# Design review: a nanobody against urease subunit gamma

The target is urease subunit gamma from Sporosarcina pasteurii: MHLNPAEKEKLQIFLASELLLRRKARGLKLNYPEAVAIITSFIMEGARDGKTVAMLMEEGKHVLTRDDVMEGVPEMIDDIQAEATFPDGTKLVTVHNPIS

The starting nanobody, numbered sequentially rather than by an antibody scheme, is: EVQLVESGGGVVQPGGSLRLSCAASGFTLSDGGMSWVRQAPGKGPEWVSSIIFEGLAFLYADSVKGRFTISRDNSKNTLYLQMNSLRPEDTALYYCARDTDSGPDRRRLIEGDHSSQGTLVTVSS

Predicted starting complex, target first:
């Protein structure tokens, strides 16, 4: 399997996110970089699943709750914008205040 | 030797636009995350924007969302900040900084020393 640098990075983000979601399931609170990685992976994977930009913008606000993250983390994340590949092309998806 | 040199600042009226540049030498910009930080007169540093995950994700402070766009040109090893709809409160010294690829370390960017002079942006009528 031959992956270009961007494809390799997407795979690494996905693997990190899967590990972090397993840690969350065991009751571990996520820090700021961990929360960013999970939300970014959600956007990228959702685009591959065929969700629309509008769906990802809304659903991205429900990936993590305040109880999933360490104190202060929700207020540190204002906007996350990610480049994601949809069936009809590459687009930017922005999730505002993803942890309310 | 690692160096970051900012340029593109100047005096502009409210509602105007500027594009800042940050030329990097001594390392490859695309190997990690990069951030813009600004410091208004008499205030502490404020994180503005970051580009992370090999350029696949972009982070913005709420104060600049929708107005500022971070980007880079790997062939020129240069980071950019496109600033539109500028406001007087955007007046600050702007500098770029190396960051982690997984997200900004805001404490390090705000509390640490910076090695560059920055570029001054003044927004006034």
């Amino acid at each position: 399997m031959h992956l270009n640098p961007a494809e390799k990075e997407k795979l690494q983000i996905f693997l990190a996110s899967e590990l972090l979601l397993r840690r969350k399931a065991r009751g571990l609170k996520l820090n700021y970089p961990e929360a960013v990685a999970i939300i970014t992976s959600f956007i990228m994977e959702g685009a591959r699943d065929g969700k629309t930009v509008a769906m990802l913008m809304e659903e991205g606000k429900h990936v993590l709750t305040r109880d999933d993250v360490m104190e202060g983390v929700p207020e540190m994340i204002d906007d996350i914008q990610a480049e994601a590949t949809f069936p009809d092309g590459t687009k930017l998806v922005t999730v505002h205040n993803p942890i309310s | 030797e690692v160096q970051l040199v900012e340029s593109g600042g100047g005096v502009v009226q409210p509602g105007g636009s500027l594009r800042l540049s940050c030329a990097a030498s001594g390392f490859t910009l695309s190997d990690g995350g990069m951030s813009w930080v600004r410091q208004a007169p008499g205030k502490g540093p404020e994180w503005v924007s970051s580009i992370i995950f090999e350029g696949l994700a972009f982070l913005y402070a709420d104060s600049v969302k929708g107005r500022f766009t971070i980007s880079r040109d790997n062939s020129k090893n240069t980071l950019y900040l496109q600033m539109n709809s500028l406001r007087p409160e955007d007046t600050a010294l702007y500098y770029c900084a190396r960051d982690t690829d997984s997200g900004p370390d805001r404490r390090r960017l705000i509390e640490g020393d910076h090695s560059s002079q920055g570029t001054l942006v003044t927004v006034s009528s």

The site combines a helical face, including target Glu9, Ile13, Tyr32 and Thr40, with a strand running from Asp79 to Glu83. Binder Phe53 lies against the helices, while binder Leu56 and Phe58 form backbone hydrogen bonds with the strand.

All structures and outcomes here are computed predictions, and real binding may differ. Each variant is compared with the template, the best design up to that point.

## Aspartate in place of Phe53, glycine in place of Glu54, arginine in place of Phe58

Binder Phe53 touches target Glu9, Ile13, Ala37 and Thr40, and binder Glu54 sits against the like-charged Glu9. Phe58 contacts target Gln81 and Leu92.

The variant underperforms in silico and has no reliable placement. Lost aromatic packing may outweigh any relief of charge repulsion, though the edits cannot be separated.

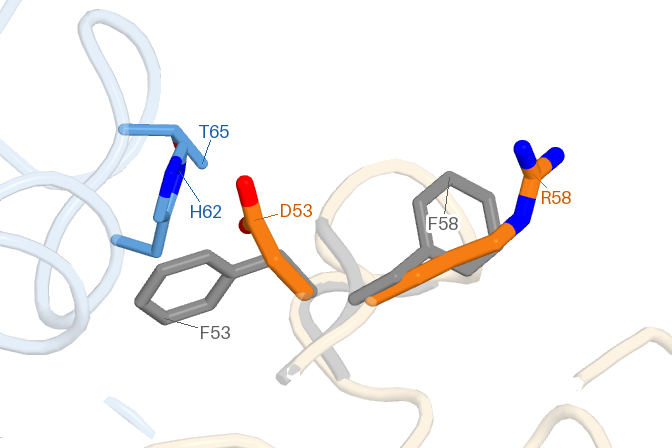
Binder Asp53 and Arg58 near target His62 and Thr65, with the old binder overlaid on the new pose, old side chains gray, new ones orange and target residues blue. Here and below, any dashes link polar atoms that lie close in one sampled model; only those that persist from model to model count as bonds in the text.

## Valine in place of Phe58

This edit alone removes the ring that rests on target Gln81 and Leu92. Predicted binding is weaker, and the docking becomes uncertain. A short, branched side chain may lack the reach to lie along the target strand.

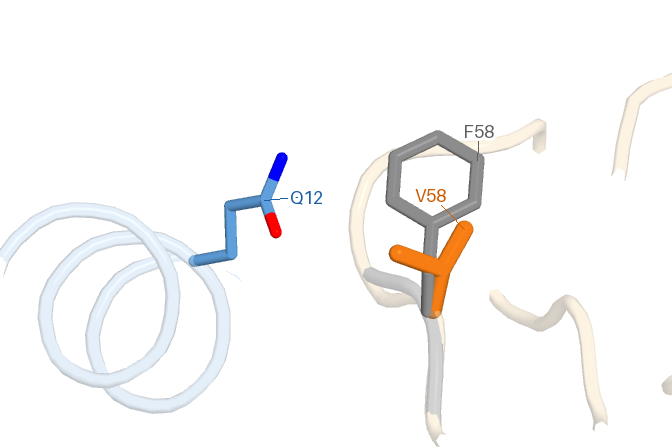
Valine in place of Phe58 near target Gln12, with the old binder overlaid.

## Alanine in place of Phe53

A methyl group replaces the side chain spanning target Glu9, Ile13, Ala37 and Thr40. The result is inferior by the score. No dependable pose emerges, suggesting that the starting design relies on this bulk against the helices.

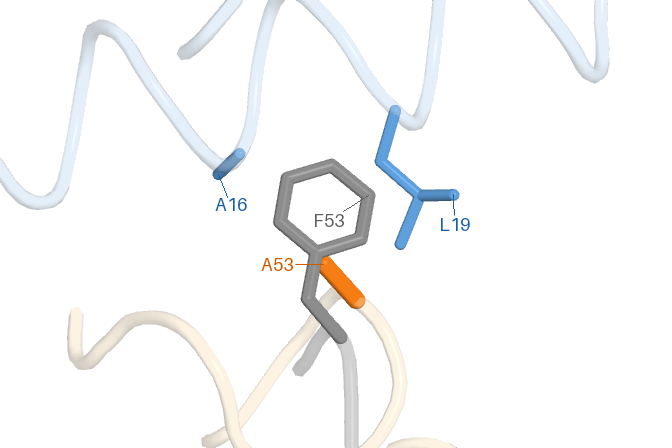
Alanine in place of Phe53 near target Ala16 and Leu19, with the old binder overlaid.

## Glycine in place of Ser102

Binder Ser102 only grazes target Pro33. With glycine, predicted binding is about the same, so the template keeps serine.

Gly102 is equally peripheral. Binder Ile52 gains contact with target Val36, and binder Leu59 with Tyr32 and Val36, while binder Lys65 and Pro104 lose their packing against Asp79 and Tyr32, respectively. The serine side chain probably contributes little.

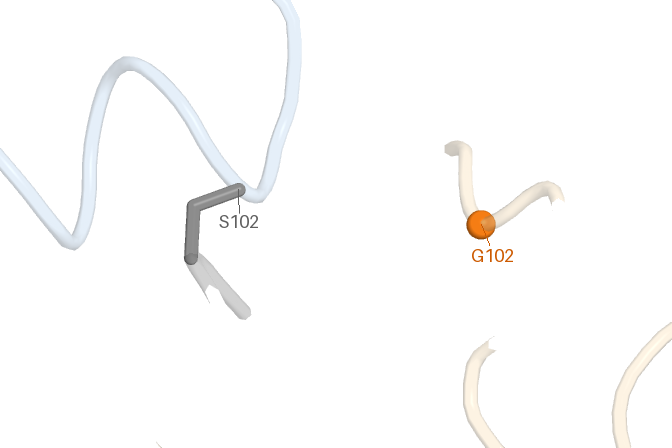
Glycine in place of Ser102, with the old binder overlaid and no target residue near enough to draw.

## Isoleucine in place of Gly103

Binder Gly103 has no consistent contact with the target. The variant outperforms the template in silico by a wide margin, and Ile103 is carried forward.

The new side chain rests against target Pro33 and Val36, while binder Pro104 loses its packing against Tyr32. The likely gain is burial of a nonpolar patch that glycine cannot cover, perhaps helped by a stiffer loop.

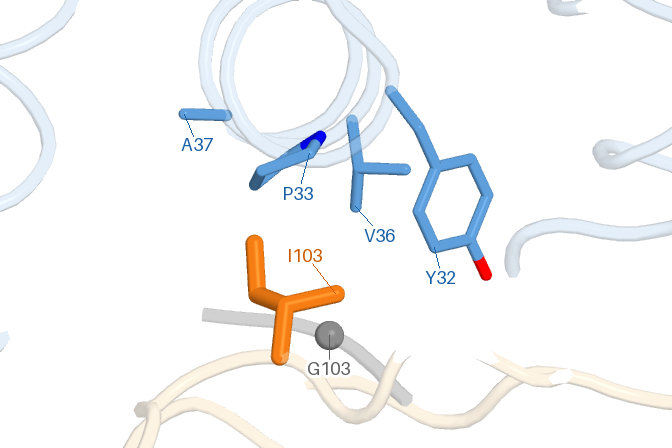
Isoleucine in place of Gly103, with target Tyr32, Pro33, Val36 and Ala37.

## Threonine in place of Ile52

Binder Ile52 makes only glancing contact with target Val36. Predicted binding is far weaker with threonine, and the binder's position is unresolved. So slight a contact does not explain so large a loss.

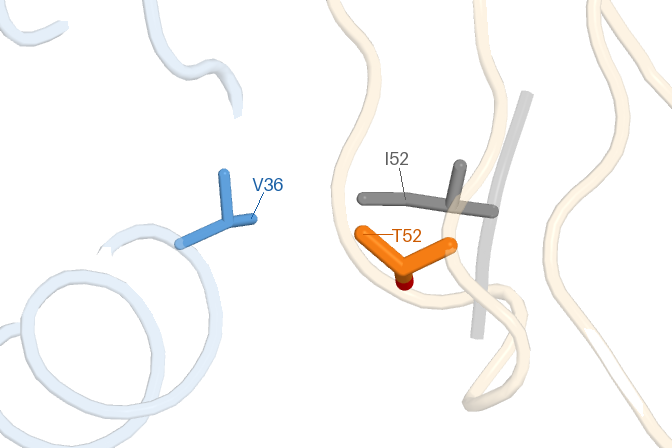
Threonine in place of Ile52, with target Val36.

## Aspartate in place of Phe53, isoleucine in place of Leu56, phenylalanine in place of Ile103

Binder Phe53 lies on the helices, and Ile103 covers target Pro33 and Val36. Binder Leu56 touches target Glu9, Lys10 and Met44 and bonds to the Glu83 backbone.

This combination underperforms badly in silico, with no convincing pose. A charge near target Glu9 and a larger ring at Pro33 could both disrupt packing, but no edit is isolated.

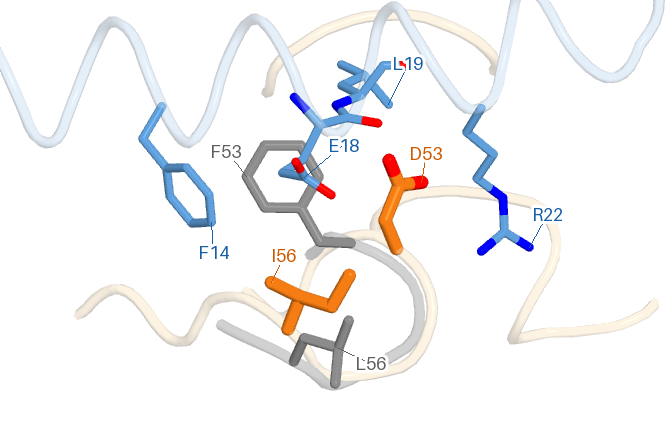
Binder Asp53 and Ile56 near target Phe14, Glu18, Leu19 and Arg22, with the old binder overlaid.

## Serine in place of Phe58, tyrosine in place of Leu59, valine in place of Arg106

Binder Phe58 pairs with target Gln81, and Leu59 leans on target Ile80. Binder Arg106 lies against target Met76, hydrogen-bonds to its backbone and forms a salt bridge with Asp78.

By the score, the variant is far inferior. Its docking is uncertain. Valine cannot reproduce arginine's polar bonds, which may contribute alongside the two changes facing the strand.

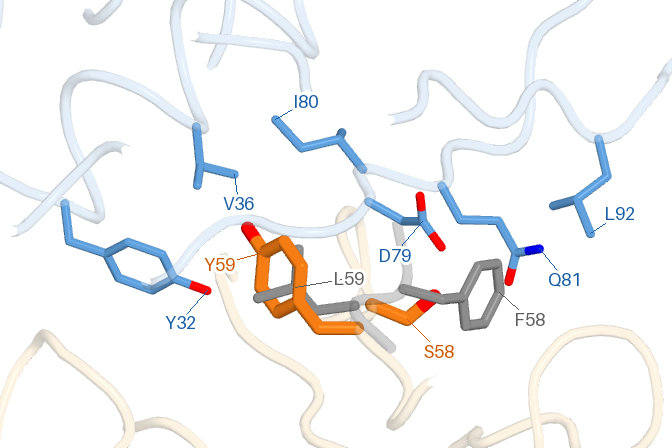
Binder Ser58 and Tyr59, with target Tyr32, Val36, Asp79, Ile80, Gln81 and Leu92.

## Asparagine in place of Phe58

In the template, Phe58 both rests on target Gln81 and bonds to its backbone. Asparagine makes predicted binding much weaker and leaves no trustworthy pose. As with valine, a shorter side chain may support the strand pairing poorly.

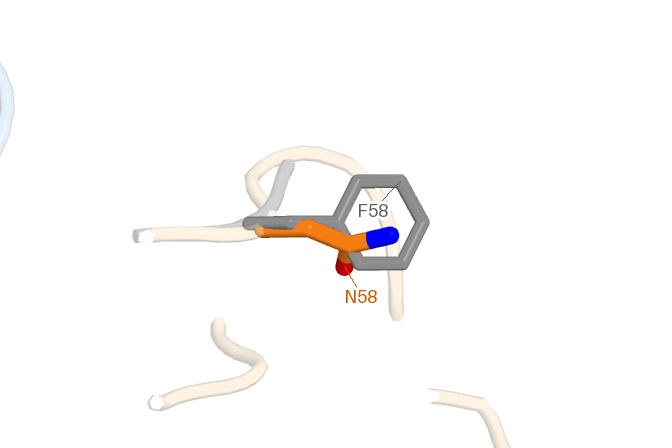
Asparagine in place of Phe58, with the old binder overlaid and no target residue within drawing range.

## Threonine in place of Ile52, isoleucine in place of Leu56, arginine in place of Phe58

Binder Ile52 brushes target Val36, Leu56 contacts target Glu9, Lys10, Met44 and Glu83, and Phe58 pairs with target Gln81. Together the edits outperform the template in silico, and all three are carried forward.

Thr52 hydrogen-bonds to target Glu9. Ile56 retains Glu9 and Lys10 and trades Met44 for packing against Ile13 and Glu83. The backbone bonds to Glu83 and Gln81 persist. Binder Glu54 gains contact with target Pro5 and Ala6 and a backbone hydrogen bond with Glu9, while Phe53 loses its packing against Glu9, Ile13 and Ala37.

The loop appears to resettle around Glu9. Since Thr52 alone is strongly unfavorable, its effect seems to depend on its neighbors, and no single edit earns the credit.

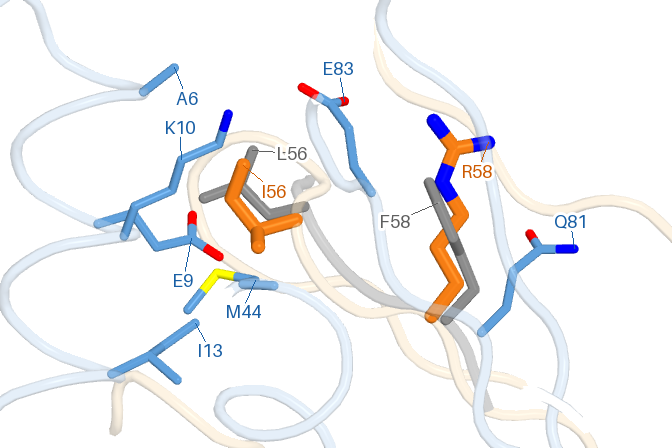
Binder Ile56 and Arg58, with target Ala6, Glu9, Lys10, Ile13, Met44, Gln81 and Glu83.

## Asparagine in place of Ile56

Binder Ile56 sits among target Glu9, Lys10, Ile13 and Glu83. The variant is far inferior by the score and cannot be placed with confidence. A polar amide probably suits this niche poorly, as it is lined by Ile13 and the hydrocarbon portions of charged side chains.

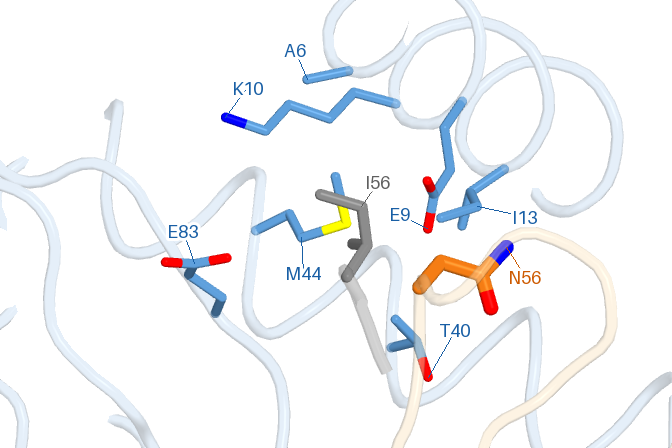
Asparagine in place of Ile56, with target residues including Glu9, Lys10, Ile13 and Glu83.

## Valine in place of Ala57

Binder Ala57 is just within reach of target Glu9, Thr40, Gln81 and Ala82. Predicted binding is slightly stronger, and Val57 joins the template. It now fits against Thr40, its two extra methyl groups plausibly filling a small gap between helix and strand.

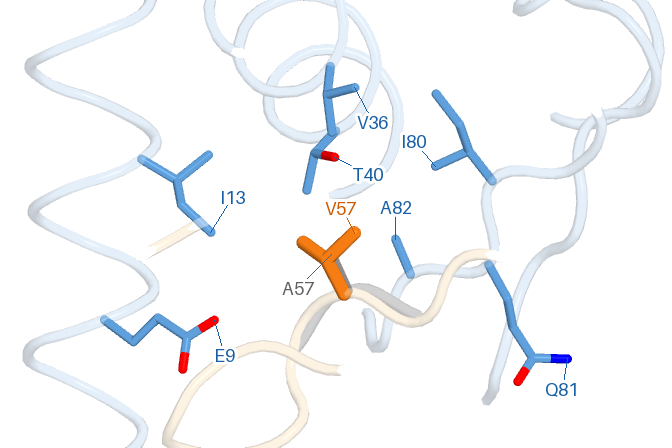
Valine in place of Ala57, with target residues including Glu9, Thr40, Gln81 and Ala82.

## Tyrosine in place of Glu54

Binder Glu54 touches target Pro5, Ala6 and Glu9, with a backbone hydrogen bond to the last. The variant underperforms heavily in silico.

Tyrosine keeps all these contacts. Binder Arg58 even gains packing against target Gln81 and Leu92, as does binder Tyr60 against Asp79. The contacts do not account for the loss.

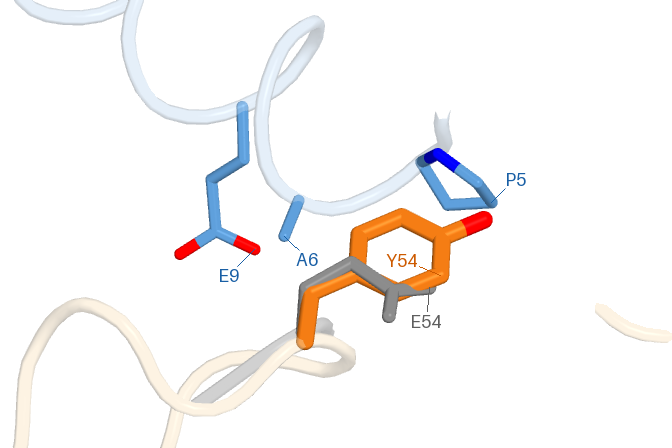
Tyrosine in place of Glu54, with target Pro5, Ala6 and Glu9.

## Isoleucine in place of Thr52, phenylalanine in place of Arg58, glycine in place of Pro104

Binder Thr52 bonds to target Glu9, Arg58 pairs with target Gln81, and Pro104 skims target Tyr32. Predicted binding is far weaker, with no settled pose. Losing the threonine hydrogen bond or loosening the proline's loop could be responsible, but these effects are not separated.

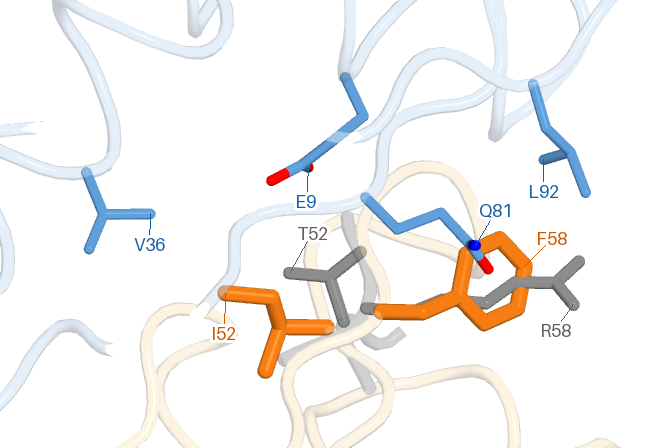
Binder Ile52 and Phe58, with target Glu9, Val36, Gln81 and Leu92.

## The resulting design and what the target wants

The best design carries Thr52, Ile56, Val57, Arg58 and Ile103: EVQLVESGGGVVQPGGSLRLSCAASGFTLSDGGMSWVRQAPGKGPEWVSSITFEGIVRLYADSVKGRFTISRDNSKNTLYLQMNSLRPEDTALYYCARDTDSIPDRRRLIEGDHSSQGTLVTVSS

It far outperforms the starting design in silico, with moderate confidence in its predicted interface.

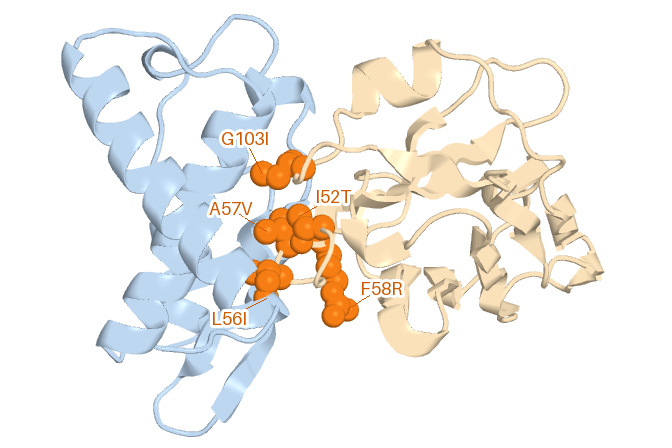
The final complex, with the target pale blue, the binder pale orange and side chains that differ from the start as orange spheres.

The predictions favor backbone pairing of binder positions 56, 58 and 60 with target Glu83, Gln81 and Asp79. Beside this, branched nonpolar side chains cover the helices: Ile56 at target Ile13, Val57 at Thr40, and Ile103 at Pro33, Val36 and Ala37. Ile103 gives the clearest gain from a single edit.

Polar contacts complete the modelled interface, with binder Thr52 and Glu54 at target Glu9, and binder Arg106 at Met76 and Asp78. Thr52 is favored only in the company of Ile56 and Arg58, so these are best kept as a set.

The predictions also favor keeping Phe53 and a large side chain at binder position 58, either phenylalanine or arginine according to context. They disfavor short residues at 58, alanine at 53, asparagine at 56 and tyrosine at 54.